Side-chain edits in a minibinder against a mycobacterial ANTAR domain protein

The target is an ANTAR domain-containing protein from Mycobacteriales, and the sequence shown may be only one domain of it.

Target sequence: MIVVSDRLLDDTGTVTGTAGYYIDVTDTFAEHRREVIADALPEVFEDRAVIEQLKGILMYVYRISADRAFDVLRWRSQETNTKLRDLAARIVTELDTLPPGPPASRSQFDHLLLTAHERIPRHTDRHTRPA

The binder is a 73-residue miniprotein with this starting sequence: SESLYELARRVVEEVKKNSPGGSFEFEFEEDKSLEELINEAKRAMAKEAKKTGDYSLYMSAIIELLELKSQLN

Folding the sequences together gives this model.
């Protein structure tokens, strides 16, 4: 649950109904706000890029969804009082210091990478996608 | 919902089972809010992981808790 406080607005300028309201705004409101910020501040857009890189890695390492991967990163950011982008960038930078995964896992991923194209559905596509 | 409380209790039980010295102790207090109990369980699990140097059970428990929390909303 995300707590969002928004003054529907100060039409009268004083008592609005803004008083400490918990609004269950799943992902929709947060997604809209991020879109607006990305348009106005290109730096925020690049910060998102490194976060998305780390989310992908977390999804693979822990076998979790993108949303849970973001929750893990947010949890660490809050626990350490560290900006999300800075934490993500540092972790990505230090990935090379970790030992490689088991050879069998690497081999399985190699097979997935090299064969996934064979499983893309085609019977409903008109081949309108450019190469 | 009681799902987050049950998950936190189950995670504490699992950490107790895997404690090398069997010295891990954590008790839920009946008068605390569910959120407070979950946060106490998280702190206890982190403390145990630091003592053992093994974070794998701790991370698995955190991920399960995050998943359950998302389903409650």
């Amino acid at each position: 649950m995300i707590v969002v406080s928004d003054r529907l607005l100060d039409d009268t300028g004083t008592v609005t109904g803004t008083a400490g309201y918990y609004i269950d705004v799943t992902d929709t409101f947060a997604e809209h706000r991020r879109e607006v910020i990305a348009d106005a501040l290109p730096e925020v857009f690049e910060d998102r890029a490194v976060i998305e890189q780390l989310k992908g890695i977390l999804m693979y390492v822990y076998r979790i969804s993108a949303d849970r991967a973001f929750d893990v990163l947010r949890w660490r950011s809050q626990e350490t009082n560290t900006k999300l982008r800075d934490l993500a960038a540092r972790i990505v930078t230090e990935l090379d210091t970790l030992p490689p995964g088991p050879p069998a896992s690497r081999s399985q991923f190699d097979h997935l990478l090299l064969t996934a194209h064979e499983r893309i559905p085609r019977h409903t596509d008109r081949h309108t996608r450019p190469a | 919902s009681e799902s987050l409380y049950e998950l936190a209790r189950r995670v504490v039980e699992e950490v107790k089972k895997n404690s090398p010295g069997g010295s891990f102790e954590f008790e839920f207090e009946e008068d605390k809010s569910l959120e407070e109990l979950i946060n106490e369980a998280k702190r206890a699990m982190a403390k145990e992981a630091k003592k053992t140097g093994d974070y794998s059970l701790y991370m698995s428990a955190i991920i399960e808790l995050l998943e359950l929390k998302s389903q409650l909303n």

The site comprises target residues Y62, R68, D71, V72, W75, R76 and E79 in helices and I64 in a loop. The starting binder meets it with helix 3: Y58, M59 and I62 lie against target W75, M59 and I63 against Y62, I63 against I64, and L66 against D71 and V72, while E67 forms a salt bridge with R68.

All structures, and all gains, losses and ties described here, are computed rather than measured. Edits always refer to the binder, and each mutant is compared with the parent sequence, the best design up to that point.

The mutant L66F/E67R/N73Q scores below the parent sequence, and no reliable complex is modelled. L66F enlarges the side chain resting on target D71 and V72, while E67R puts a positive charge opposite R68. Crowding or repulsion could be responsible; N73, in a loop, had no regular target contact.

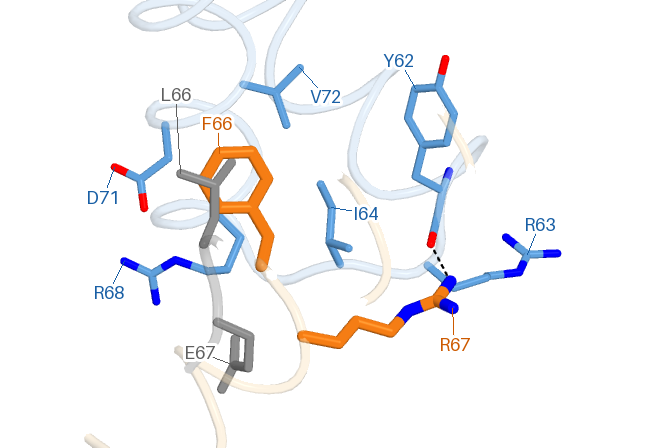
L66F and E67R near target R68, D71 and V72, with old side chains gray, new ones orange and target residues blue. Here and below, any dashes link polar atoms that lie close in one sampled model; the discussion ignores those that don't recur across predictions.

With M45I/D54A, predicted binding is improved. Neither position, in helix 2 and a loop respectively, holds a contact with the target before or after, yet the binder adopts a different pose. The effect is presumably indirect and cannot be assigned to either edit. Both are carried forward.

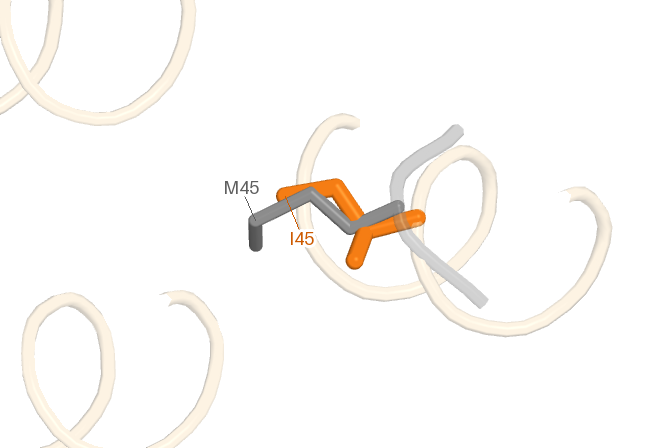
M45I, with the old binder laid onto the new pose and no target residue close enough to draw.

E14Q/E64I/S70W is strongly disfavored by the calculation and has no dependable pose. E14 in helix 1 and E64 in helix 3 made no lasting target contact, whereas S70 grazed target R68. A tryptophan may not fit there, although the other edits could contribute.

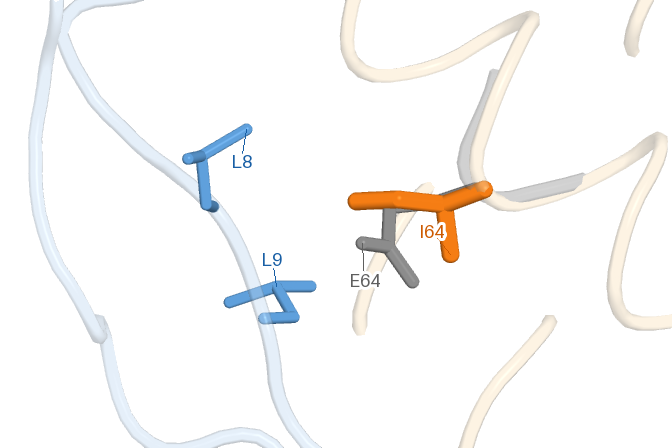
E64I near target L8 and L9, with the mutant laid onto the earlier pose.

L68I leaves predicted binding essentially unchanged. The pose shifts, but neither of these similar hydrophobic side chains in helix 3 engages the target. The parent sequence is retained.

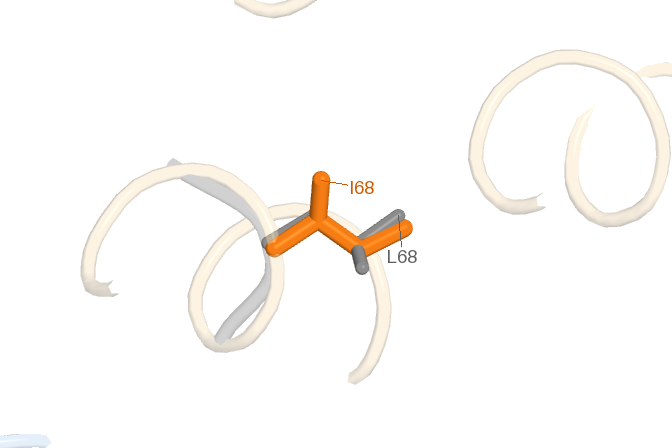
L68I, with no target residue close enough to draw.

For E36Q/K42M/S70A, the modelled interaction gets stronger. In helix 2, methionine replaces lysine against target W75, and an uncharged, flexible side chain plausibly suits the indole ring. A70 brushes R68 as serine did, and position 36 stays out of contact. The pose shifts and binder I63 loses touch with target I64. The three edits, whose contributions are not separated, enter the parent sequence together.

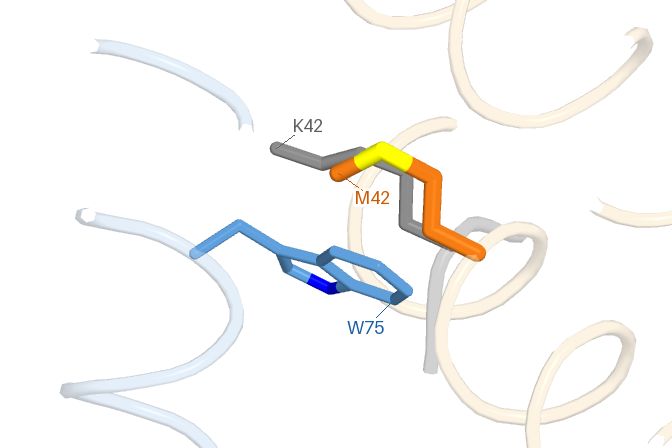
K42M beside target W75.

Predicted binding is much weaker for I62W/I63V/A70V, which cannot be placed on the target with confidence. All three edits lie on the contact face of helix 3, where I62 met target W75, I63 met Y62 and A70 skimmed R68. Adding bulk at two positions while trimming the third probably spoils the fit.

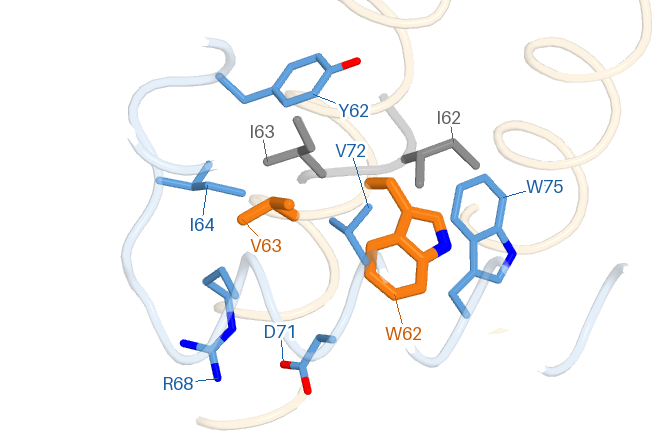
I62W and I63V near target Y62, I64, V72 and W75.

L37W/K50M/E64Q scores above the parent sequence and replaces it. Positions 37 and 50 in helix 2 and 64 in helix 3 have no steady contact with the target in either design, so the contacts do not explain the gain.

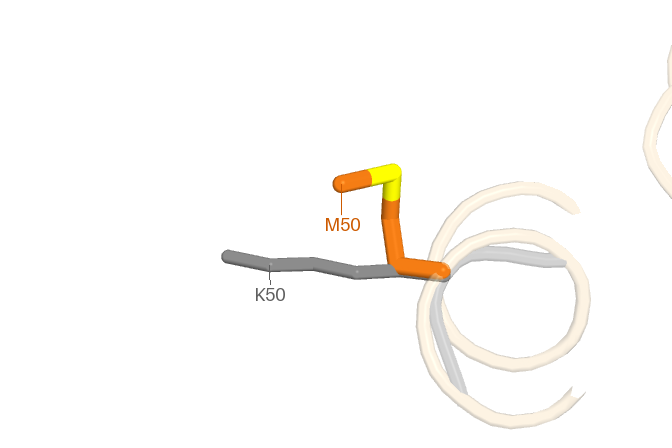
K50M, with the old binder laid onto the new pose and no target residue close enough to draw.

With M42I/A46Y/L66F, predicted binding is reduced. I42 stays on target W75. Y46 keeps the alanine's contact with W75 and also reaches R76, to which it forms a hydrogen bond. F66 adds W75 to the leucine's contacts with D71 and V72, and binder M59 gains V72 and W75, but the salt bridge from binder E67 to R68 is lost. A more extensive interface is thus not necessarily a better one, perhaps because the larger rings strain the packing.

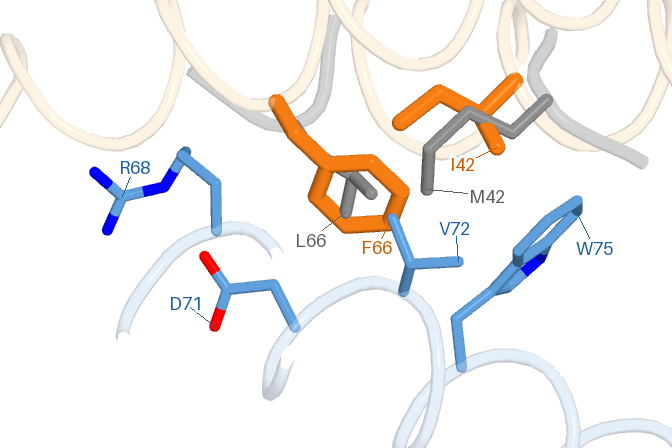
L66F and M42I near target R68, D71, V72 and W75.

M42F/L66R/A70D falls far below the parent sequence, with no credible pose. The edits put a rigid ring where methionine lay on target W75, a charge where leucine covered D71 and V72, and an acid beside R68. Although R66 and D70 might seem to complement D71 and R68, the cost of burying charges may outweigh any pairing.

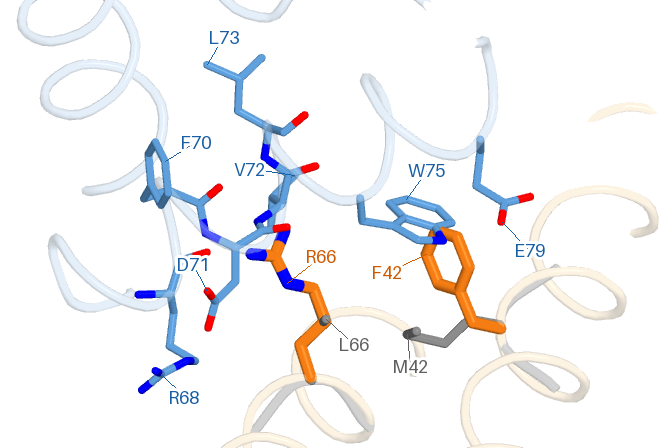
L66R and M42F near target D71, V72 and W75, with the mutant laid onto the earlier pose.

A61G makes no appreciable difference to predicted binding and is not kept. Glycine generally destabilizes helices, but this helix 3 position does not engage the target, and the calculation tolerates the loss of its methyl group.

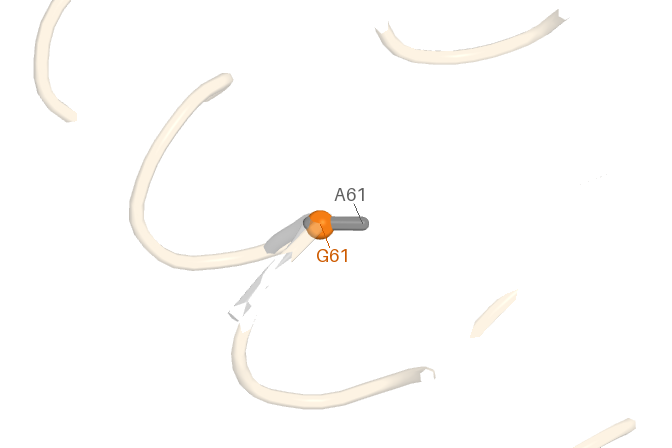
A61G, with no target residue close enough to draw.

The modelled interaction gets much weaker with A46I/E67W. I46 still touches target W75 and W67 lies against R68, but tryptophan cannot form the glutamate's salt bridge. The pose shifts, and binder R43 comes against target E79. The added bulk at either edited position may push the binder out of its preferred placement.

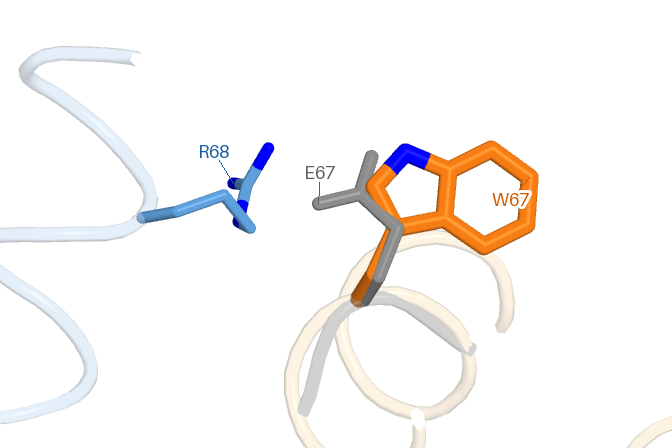
E67W beside target R68, with the old binder laid onto the new pose.

E67A/A70V is disfavored by the calculation. A67 remains against target R68 without a salt bridge, while V70 lightly touches D71 as well as R68. The lost charge pair is one possible cause; another is valine, which is bulkier than alanine and less suited to a helix.

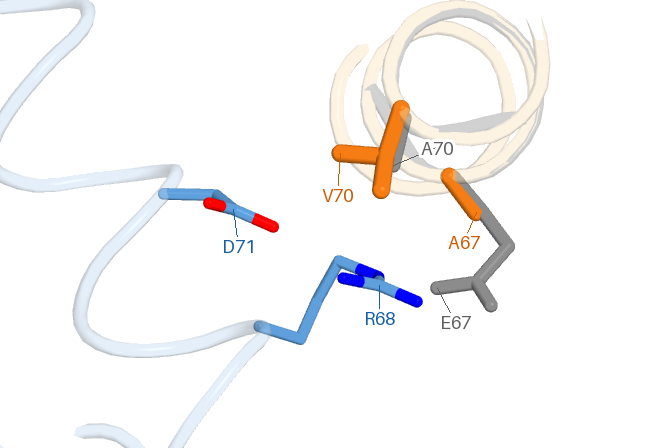
E67A and A70V near target R68 and D71, with the old binder laid onto the new pose.

For Y58A, predicted binding is stronger. This helix 3 tyrosine lay on target W75 in the starting design but has no persistent target contact in the parent sequence, and neither does the alanine. The gain belongs to this one edit, though the contacts offer no reason for it. A58 is carried forward.

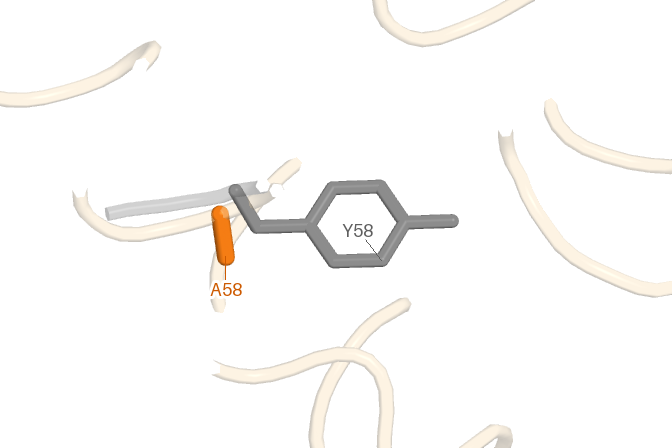
Y58A, with no target residue close enough to draw.

E67A alone scores level with the parent sequence, which is retained. The salt bridge to target R68 disappears and alanine only grazes that residue, so the charge pair appears dispensable. This points to A70V as the likelier liability in E67A/A70V, although that mutant still carried Y58.

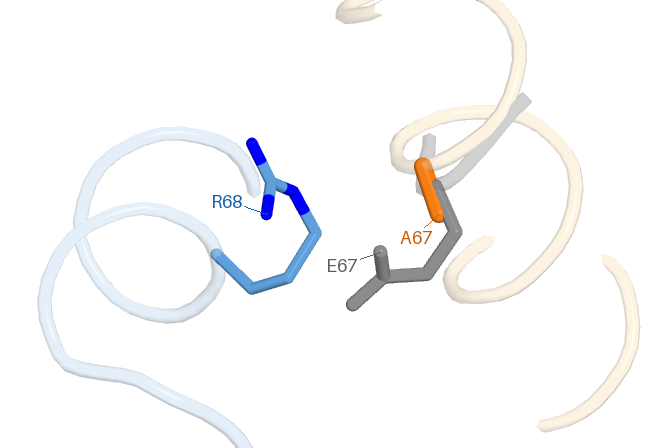
E67A beside target R68.

Predicted binding is also about unchanged with A46G, and the edit is not adopted. Contact with target W75 becomes marginal, and binder E67 loses its salt bridge to R68. Since the mutants carrying tyrosine or isoleucine here fared worse, smallness may matter more at position 46 than the contact itself.

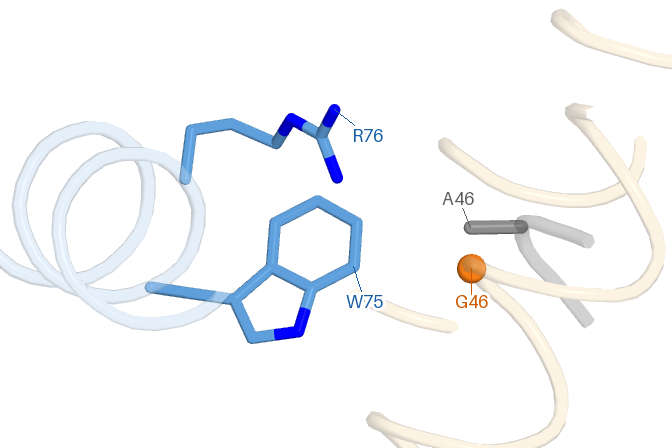
A46G near target W75 and R76.

The calculation heavily disfavors I62R/I63Q/E67F and finds no trustworthy pose. The isoleucines that lay on target W75 and Y62 become charged and polar, respectively, and the glutamate facing R68 becomes aromatic. Loss of hydrophobic packing on the two target rings is a likely cause, though bulk at 67 may add to it.

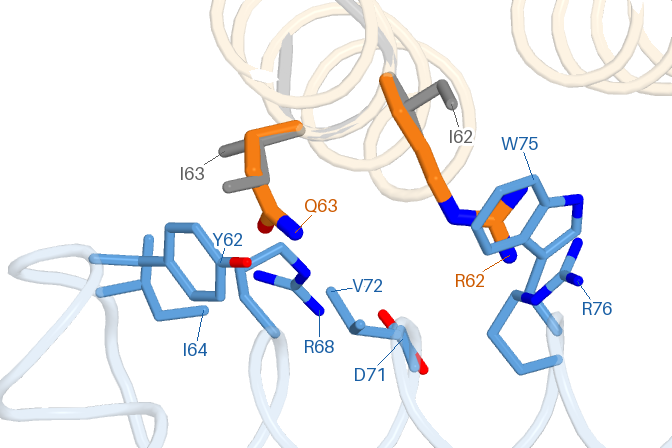
I62R and I63Q near target Y62, I64, V72 and W75, with the mutant laid onto the earlier pose.

M42W/R43Y/I62V gives much weaker predicted binding. W42 and V62 both remain on target W75, and Y43 still touches E79 but lacks the arginine's salt bridge to it. The pose shifts and binder E67 loses its pairing with R68. Reshaped packing around W75 and the missing charge at 43 are both plausible causes.

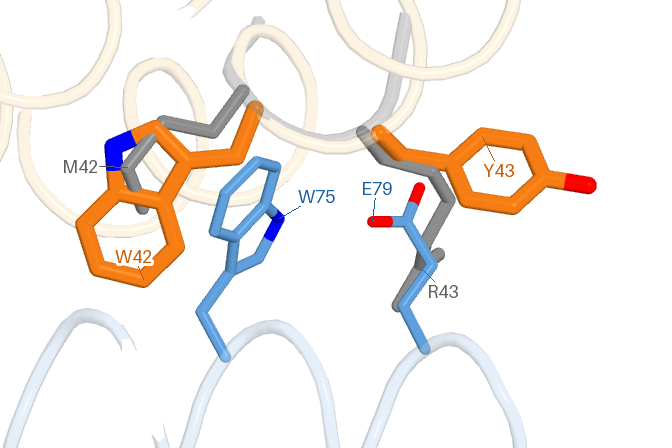
R43Y and M42W near target W75 and E79, with the old binder laid onto the new pose.

The best design overall carries E36Q/L37W/K42M/M45I/K50M/D54A/Y58A/E64Q/S70A. It scores far above the starting design, and its interface is predicted with confidence.

Final sequence: SESLYELARRVVEEVKKNSPGGSFEFEFEEDKSLEQWINEAMRAIAKEAMKTGAYSLAMSAIIQLLELKAQLN

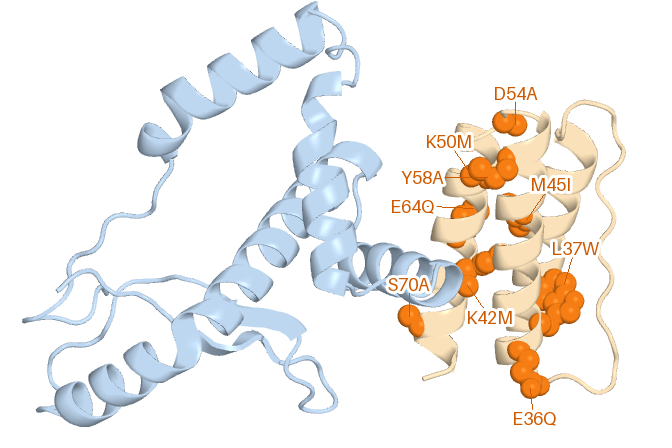
The final complex, with the target pale blue, the binder pale orange and side chains that differ from the start as orange spheres.

The predictions favor a binder that surrounds target W75 with modest nonpolar side chains: methionine at 42, isoleucine at 62 and a small residue at 46. Binder M59 and I63 cover target Y62, and L66 covers D71 and V72. Among the charged contacts, binder R43 pairs with target E79, though its role is not tested alone, and E67 pairs with R68 but can give way to alanine. Position 70 appears best kept small, and alanine is preferred to tyrosine at 58. Much of the predicted gain comes from positions without steady target contacts, so these also deserve attention.

The calculation disfavors every mutant with an aromatic residue at binder position 42, 43, 46, 62, 66, 67 or 70, or with a charged or polar residue at 62, 63 or 66. These edits occur only in combinations, so they suggest a pattern to avoid rather than individual rules: added bulk on the contact face, and polarity in its hydrophobic center.